Engineer: The target is a zinc finger CHC2-type domain-containing protein from Eubacteriales.

Target sequence: MEASKVIRKVHMDCPLCDKKHDVEERKRLASITIKGDKVDYEEHFFYCINADEEEREFETGAMANENLLNARNAYRVLHGLLTSEY

Starting minibinder, 94 residues: DRERARRLLRRARILVPPEPIPEAMEYAFSFAIEAGERYDPDDPELARRIRARAEEVKRRLEEAAARYTGSSERRQARALIIVLRHLIELAREQ

Folding the sequences together gives this model.
Amino acid sequence: MEASKVIRKVHMDCPLCDKKHDVEERKRLASITIKGDKVDYEEHFFYCINADEEEREFETGAMANENLLNARNAYRVLHGLLTSEY
Amino acid sequence: DRERARRLLRRARILVPPEPIPEAMEYAFSFAIEAGERYDPDDPELARRIRARAEEVKRRLEEAAARYTGSSERRQARALIIVLRHLIELAREQ
């Protein structure tokens, strides 16, 4: 089981609870399928402890982009695609 | 409250994911941003129109999101649905 780890707290206007508070920034090892292969990568997300619902996680657009790049990079590492002729 | 509208606008803007964006979600982001920019607490008719449109947009997003299969898309849609709910509540308090 991949438990999440709090990296830091970020003071922000939280979109889930409609309050300014310290939102936890967390990371975990996540898996995604790319071209039929399972790829493990480090996923970052924000976690709102004030949310009433089962889902307290959200991501900003910037964070979503970083997660996408991390997943794609992990795929390239898995398949030896790191070396490119620059 | 104009300050609350400004906070909702900022939230909508920071939540916009990288492309490609599902059509229903893209429309909802555009609406939320425009509504936050145009919101005027001294214009109750505008607030009524924003509320009515936000309810329709939220319903359409909920319907589209039921078909999303990716966890990231589901999280993104849920966060936007919550922003729309807060906008509806703000406009109703007029």
């Amino acid at each position: 089981m991949e438990a999440s780890k709090v990296i830091r707290k970020v003071h922000m206007d939280c979109p889930l609870c409609d309050k300014k508070h310290d939102v936890e920034e967390r990371k975990r090892l996540a898996s995604i399928t790319i071209k039929g292969d399972k790829v493990d990568y480090e996923e970052h997300f924000f976690y709102c402890i004030n949310a009433d619902e089962e889902e307290r996680e959200f991501e900003t657009g910037a964070m979503a982009n970083e997660n996408l790049l991390n997943a794609r990079n992990a795929y390239r590492v898995l398949h030896g695609l790191l070396t490119s002729e620059y | 409250d104009r300050e609350r509208a400004r906070r909702l606008l900022r939230r909508a803007r920071i939540l916009v994911p990288p492309e490609p964006i599902p059509e229903a979600m893209e429309y909802a982001f555009s609406f939320a941003i425009e509504a936050g920019e145009r919101y005027d607490p001294d214009d109750p008719e505008l607030a009524r129109r924003i509320r009515a449109r936000a309810e329709e947009v939220k319903r359409r997003l909920e319907e589209a999101a039921a078909r999303y299969t990716g966890s990231s898309e589901r999280r993104q849609a849920r966060a936007l649905i919550i922003v729309l709910r807060h906008l509806i509540e703000l406009a109703r308090e007029q």

Analyst: All structures and effects on binding here are computed predictions rather than measurements.

Engineer: Is E19->Y, in the loop after the binder's first helix, an upgrade?

Analyst: Yes, a predicted upgrade. The glutamate has no stable contact with the target, whereas the tyrosine lies against A64, N65 and L68 on a target helix. Alanine and leucine offer a nonpolar surface, which probably suits an aromatic ring better than a charged group that prefers water. The binder's L15 also gains a backbone hydrogen bond to target G61. This design becomes the current lead.

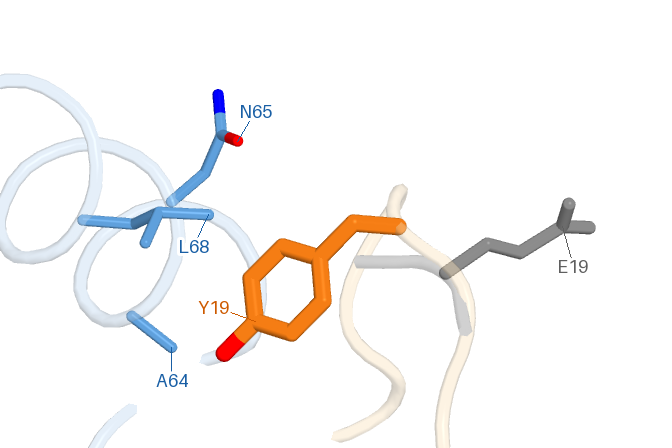
E19->Y beside target A64, N65 and L68, with the old side chain in gray, the new one in orange and target residues in blue. Throughout, dashed lines are the polar contacts of just the one model drawn; the text goes by what most predictions agree on, which may be fewer bonds.

Engineer: Say what I14->S, in helix 1, does to the interaction with the target.

Analyst: Nothing notable; the interaction is predicted to hold. Serine gives up the isoleucine's contact with target T60 but keeps the hydrogen bond to target G61. That bond joins two backbones, which may explain why a smaller, polar side chain is tolerated. The current lead keeps I14.

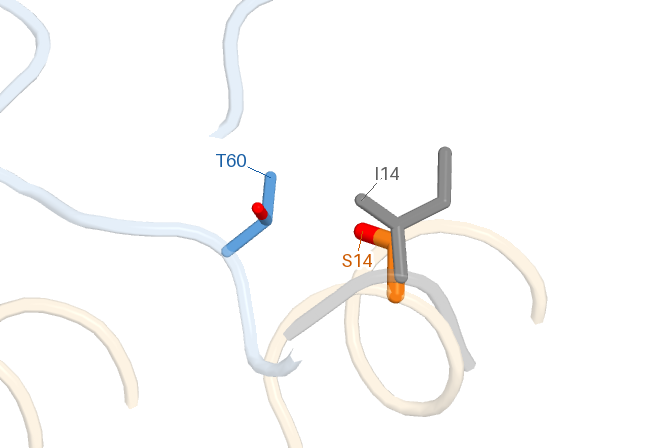
I14->S beside target T60.

Engineer: Tell me whether Q76->E, in helix 4, affects how the binder binds the target.

Analyst: It seems to: predicted binding weakens sharply. The glutamine rests against target E59 and hydrogen-bonds to it. With glutamate, the binder cannot be placed reliably, so there are no new contacts to interpret. A likely cause is that an amide able to donate a hydrogen bond becomes a negative charge facing another negative charge. Q76 stays.

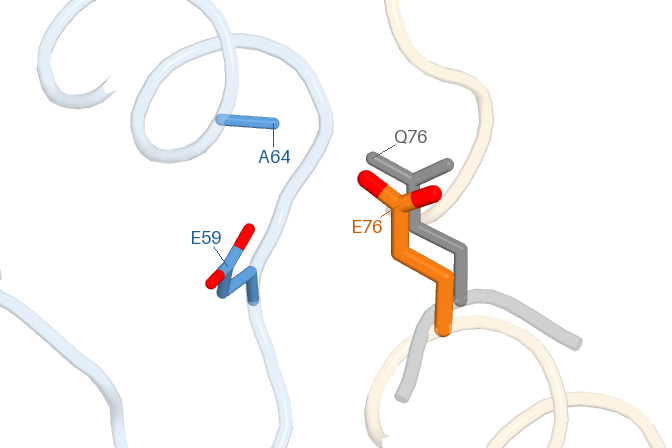
Q76->E with target E59 and A64.

Engineer: Is complex formation with the target favoured or disfavoured by Y19->M, back in the loop?

Analyst: Strongly disfavoured, in the prediction. Methionine reaches the same target residues as tyrosine, A64, N65 and L68, but a flexible chain may cover them less effectively than a flat ring. Elsewhere, some contacts appear while salt bridges are lost from binder R4 to target D18 and from binder R7 and R11 to target D13. The current lead keeps Y19.

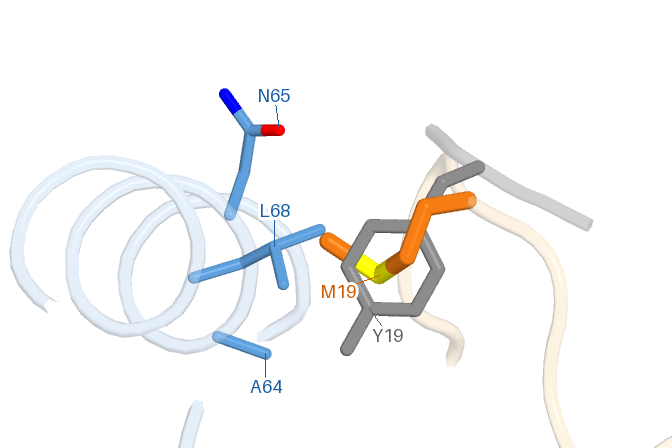
Y19->M beside target A64, N65 and L68.

Engineer: Is Y19->W an upgrade?

Analyst: No, a large predicted downgrade. Tryptophan also meets target A64, N65 and L68, but the backbone hydrogen bond between binder L15 and target G61 disappears. The larger ring system may shift the neighbouring backbone. Taken with methionine, this suggests that the site prefers tyrosine's particular shape and chemistry, and that being hydrophobic or aromatic is not enough. Y19 stays.

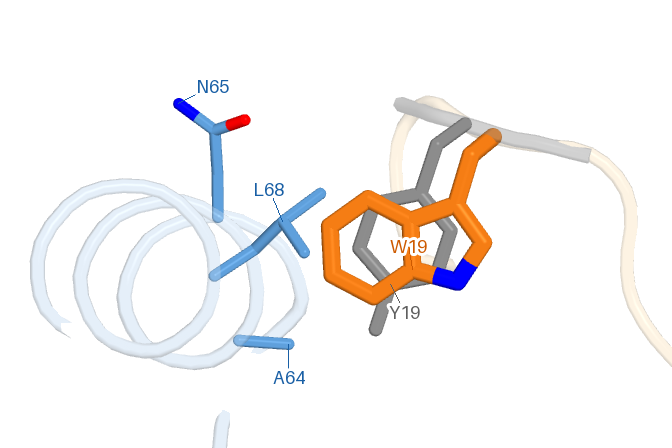
Y19->W beside target A64, N65 and L68.

Engineer: Say what L15->F, in helix 1, does to the interaction.

Analyst: It loosens the modelled interaction considerably. Leucine sits against target P15 and makes the backbone bond to target G61. Phenylalanine keeps the proline contact and extends to target F58 and E59, but that bond is lost, as is one from binder R7 to the backbone of target D18. The ring may be too bulky for this spot, and the mutation is dropped.

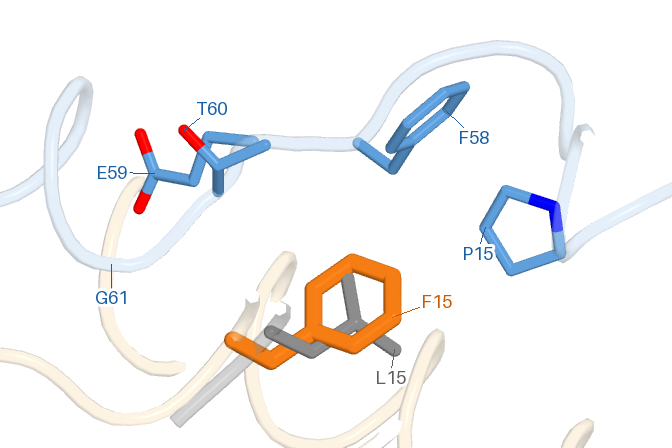
L15->F among target P15, F58, E59, T60 and G61.

Engineer: Tell me whether L15->R affects binding.

Analyst: It seems to: binding is expected to be much weaker. The leucine's contact with target P15 and its bond to target G61 both go, the arginine only grazes target E59, and the binder docks differently. A long, charged side chain is probably a poor substitute for a compact nonpolar one against a proline ring, even with an acid nearby. L15 stays.

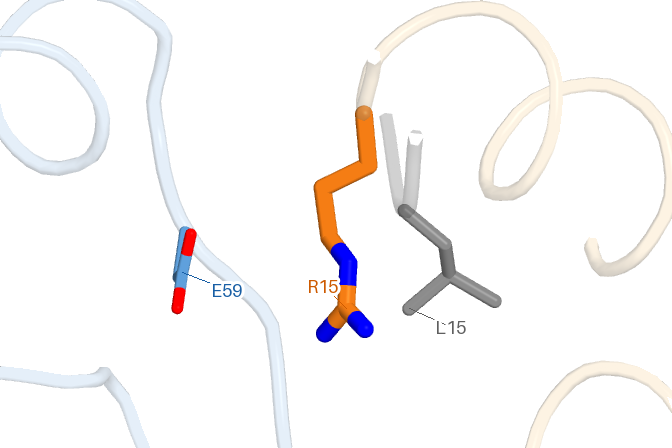
L15->R near target E59, with the old binder laid onto the new pose.

Engineer: Is complex formation favoured or disfavoured by the loop mutation V16->K?

Analyst: Favoured, according to the prediction. Valine and lysine both make only glancing contact with target G61, so the contacts do not explain the gain. Added positive charge might complement the many acidic residues at the target site, though no new salt bridge appears. The current lead now carries V16->K/E19->Y.

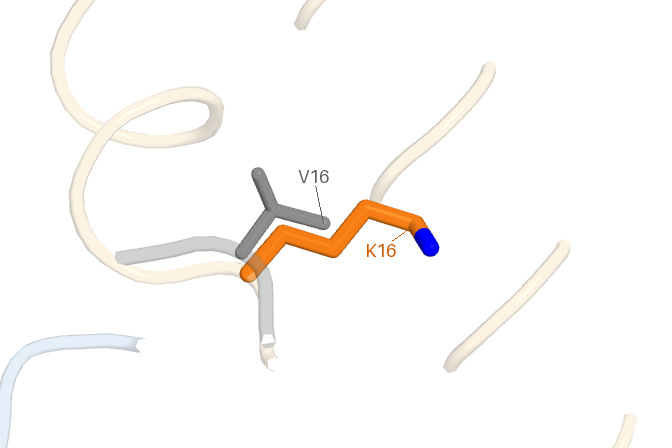
V16->K, with no target residue close enough to be drawn.

Engineer: Is R75->H, in helix 4, an upgrade?

Analyst: No, more of a predicted sidegrade. Arginine forms salt bridges with target E43, E57 and E59, although it sits near the positive target R28. Histidine instead hydrogen-bonds to E57 and E59 and touches the target's aromatic F45 and F58. Binder S71 gains a bond to target E43, while binder Q76 loses its hold on E59. These exchanges appear to balance, and the current lead keeps R75.

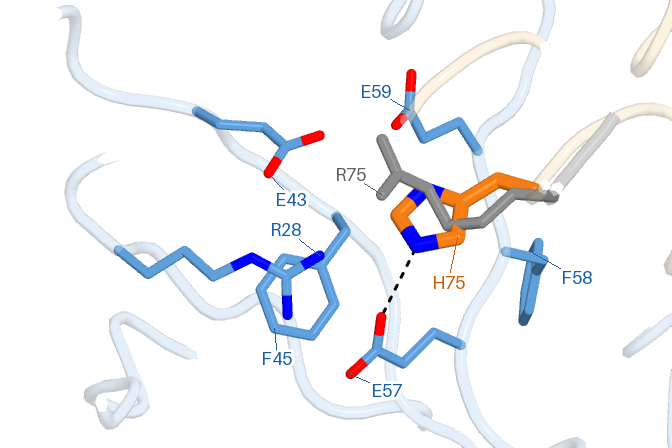
R75->H among target R28, E43, F45, E57, F58 and E59.

Engineer: Say what R7->Y, in helix 1, does to the interaction with the target.

Analyst: It loosens the predicted interaction. Arginine pairs with the charges of target D13 and D18. Tyrosine still leans on D13 but, being neutral, forms neither salt bridge, and binder R11 also loses its bridge to D13. This position seems to benefit from a positive charge facing the two aspartates, so R7 stays.

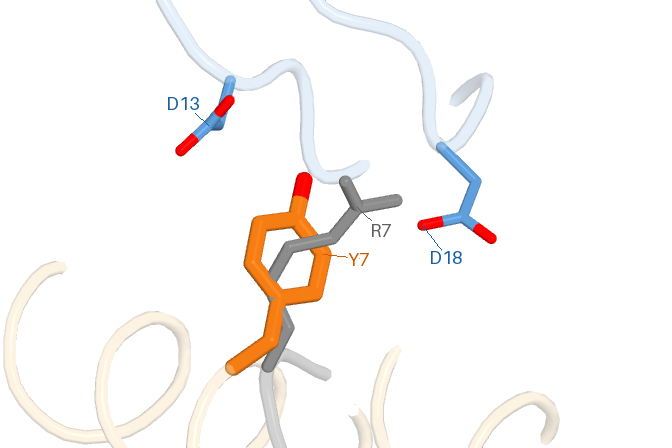
R7->Y beside target D13 and D18.

Engineer: Tell me whether R75->G affects how the binder binds.

Analyst: It seems to: computed binding weakens. Glycine has no side chain to replace the salt bridges to target E43, E57 and E59, and binder S72 and Q76 lose their hydrogen bonds to E59 too. Glycine can also destabilize a helix. Histidine was probably tolerated here because it supplied alternative contacts, whereas glycine makes no lasting ones. R75 is retained.

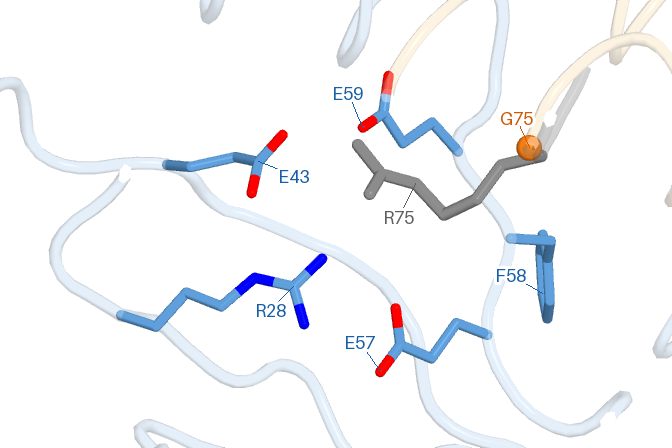
R75->G among target R28, E43, E57, F58 and E59.

Engineer: Is complex formation favoured or disfavoured by S72->N, also in helix 4?

Analyst: Neither; formation is predicted to be unaffected. Serine hydrogen-bonds to target E59, while asparagine merely brushes target Y41, E43 and E59. The serine's bond therefore looks dispensable, perhaps because binder R75 and Q76 still engage the same glutamate. The current lead keeps S72.

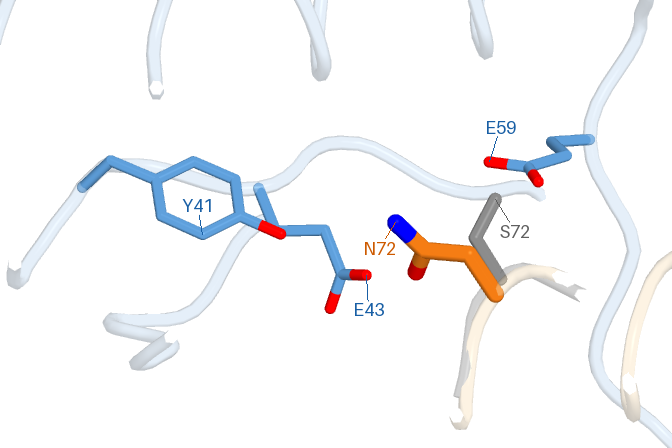
S72->N near target Y41, E43 and E59.

Engineer: Is R78->Y, further along that helix, an upgrade?

Analyst: No, it is modelled as a sidegrade. Arginine lies against target E55. Tyrosine keeps that contact and adds target L16 and E53, and binder P17 now meets target A64. Touching more residues brings no clear benefit, possibly because it is offset by removing a positive charge beside an acidic loop. R78 stays.

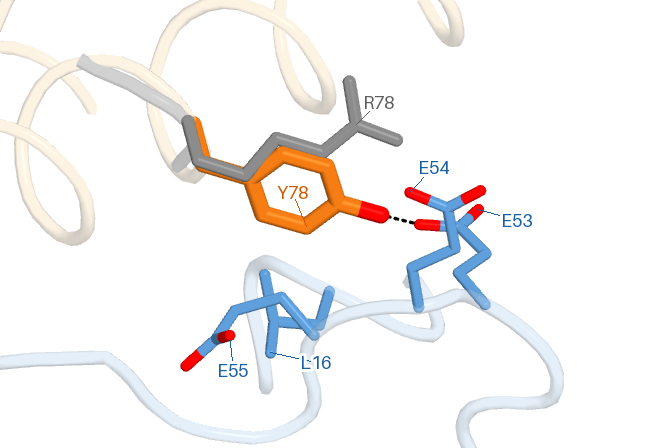
R78->Y with target L16, E53, E54 and E55.

Engineer: Say what L15->F does to the interaction now that the binder has K16 next door.

Analyst: It again loosens the predicted interaction greatly. Where leucine's side chain meets only target P15, phenylalanine also reaches target F58, E59 and T60. This time the backbone bond to target G61 survives, so losing it cannot account for both phenylalanine results. A poor fit of the rigid ring is the more consistent inference, though the contacts alone do not show it. L15 stays.

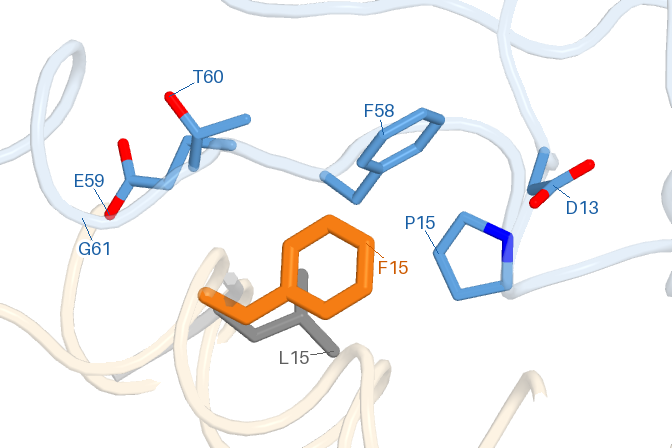
L15->F among target D13, P15, F58, E59, T60 and G61.

Engineer: Tell me whether I82->V, in helix 4, affects binding to the target.

Analyst: It doesn't appear to, in the prediction. Both side chains rest on target L16. Valine is one carbon smaller but similarly branched and nonpolar, which seems sufficient for this hydrophobic contact. The current lead keeps I82.

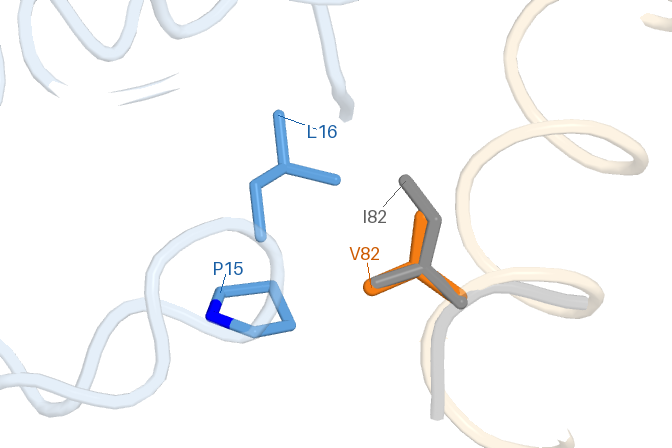
I82->V beside target P15 and L16.

Engineer: Is complex formation favoured or disfavoured by R11->Y, in helix 1?

Analyst: Favoured, as modelled. Arginine forms salt bridges with target D13 and D18 and touches target P15. Tyrosine spreads across target D13, C14, P15 and D18, hydrogen-bonding to D18 and the backbone of C14. Binder R10 gains a salt bridge to D13 as binder R7 loses one, and binder H86 gains bonds to the backbone of target P15 and L16.

A ring tipped with a hydroxyl can both cover this surface and bond to it, which plausibly outweighs the lost charge and the loss of binder L15's backbone bond to target G61. The same substitution fares worse one helix turn away at position 7, where tyrosine meets only D13. R11->Y joins the current lead.

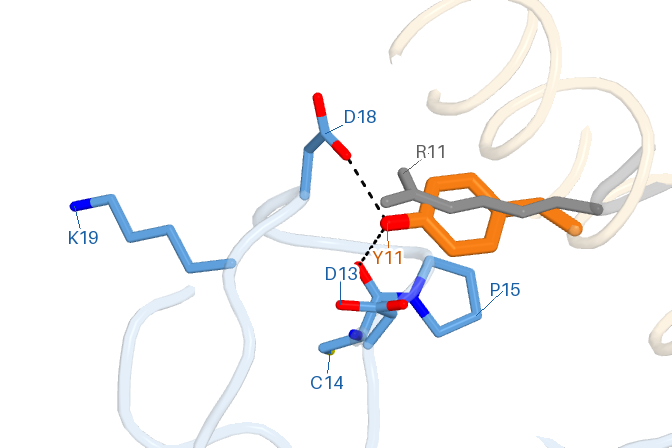
R11->Y among target D13, C14, P15, D18 and K19.

Engineer: Is R85->H, in helix 4, an upgrade?

Analyst: No, the prediction makes it a sidegrade. Arginine only skims target E55, and histidine makes no persistent contact, so this position seems peripheral. The backbone bond from binder L15 to target G61 returns without an evident benefit. R85 stays.

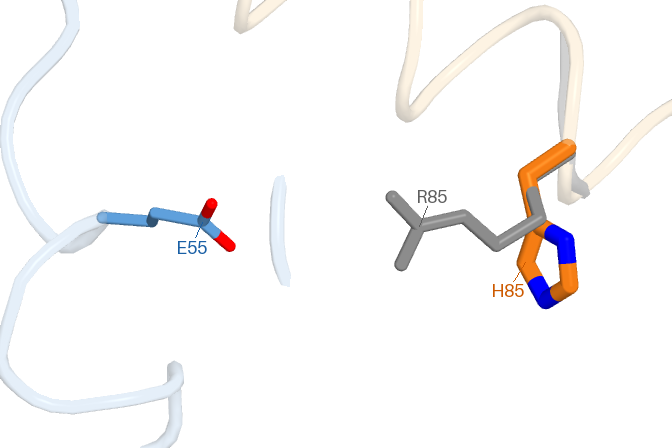
R85->H near target E55.

Engineer: Which design is best overall?

Analyst: The one carrying R11->Y/V16->K/E19->Y. Its predicted binding is far better than that of the starting design, and its interface is modelled with confidence.

Its sequence: DRERARRLLRYARILKPPYPIPEAMEYAFSFAIEAGERYDPDDPELARRIRARAEEVKRRLEEAAARYTGSSERRQARALIIVLRHLIELAREQ

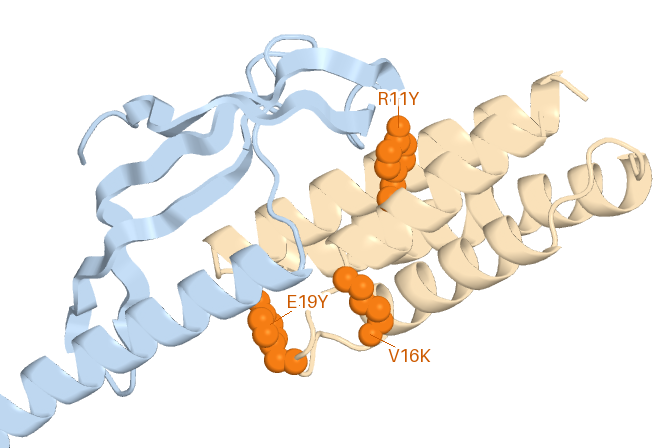
The whole final complex, with the target in pale blue, the binder in pale orange and side chains that differ from the start as orange spheres.

Engineer: What does this target want from a binder?

Analyst: The predictions favour two well-placed tyrosines on the binder: Y11 across the target's D13 to D18 stretch, and Y19 against target A64, N65 and L68. They favour leucine at binder position 15, against target P15, and lysine over valine at 16, for reasons the contacts leave open. Arginine is preferred to tyrosine at 7, where it faces the target's aspartates alongside binder R4 and R10.

On helix 4, the predictions favour partners for the target's glutamates: a neutral hydrogen-bond donor, glutamine, at 76, and either arginine or histidine at 75. Isoleucine or valine serves at 82 against target L16. Binder positions 14, 72, 78 and 85 each tolerate the one alternative tried.

The changes with the largest predicted costs are an acid at binder position 76, phenylalanine or arginine at 15, and methionine or tryptophan in place of Y19. Glycine at 75 and tyrosine at 7 are also best avoided. Overall, the predictions favour matching each side chain's shape and charge to its own patch of the target over simply touching more residues.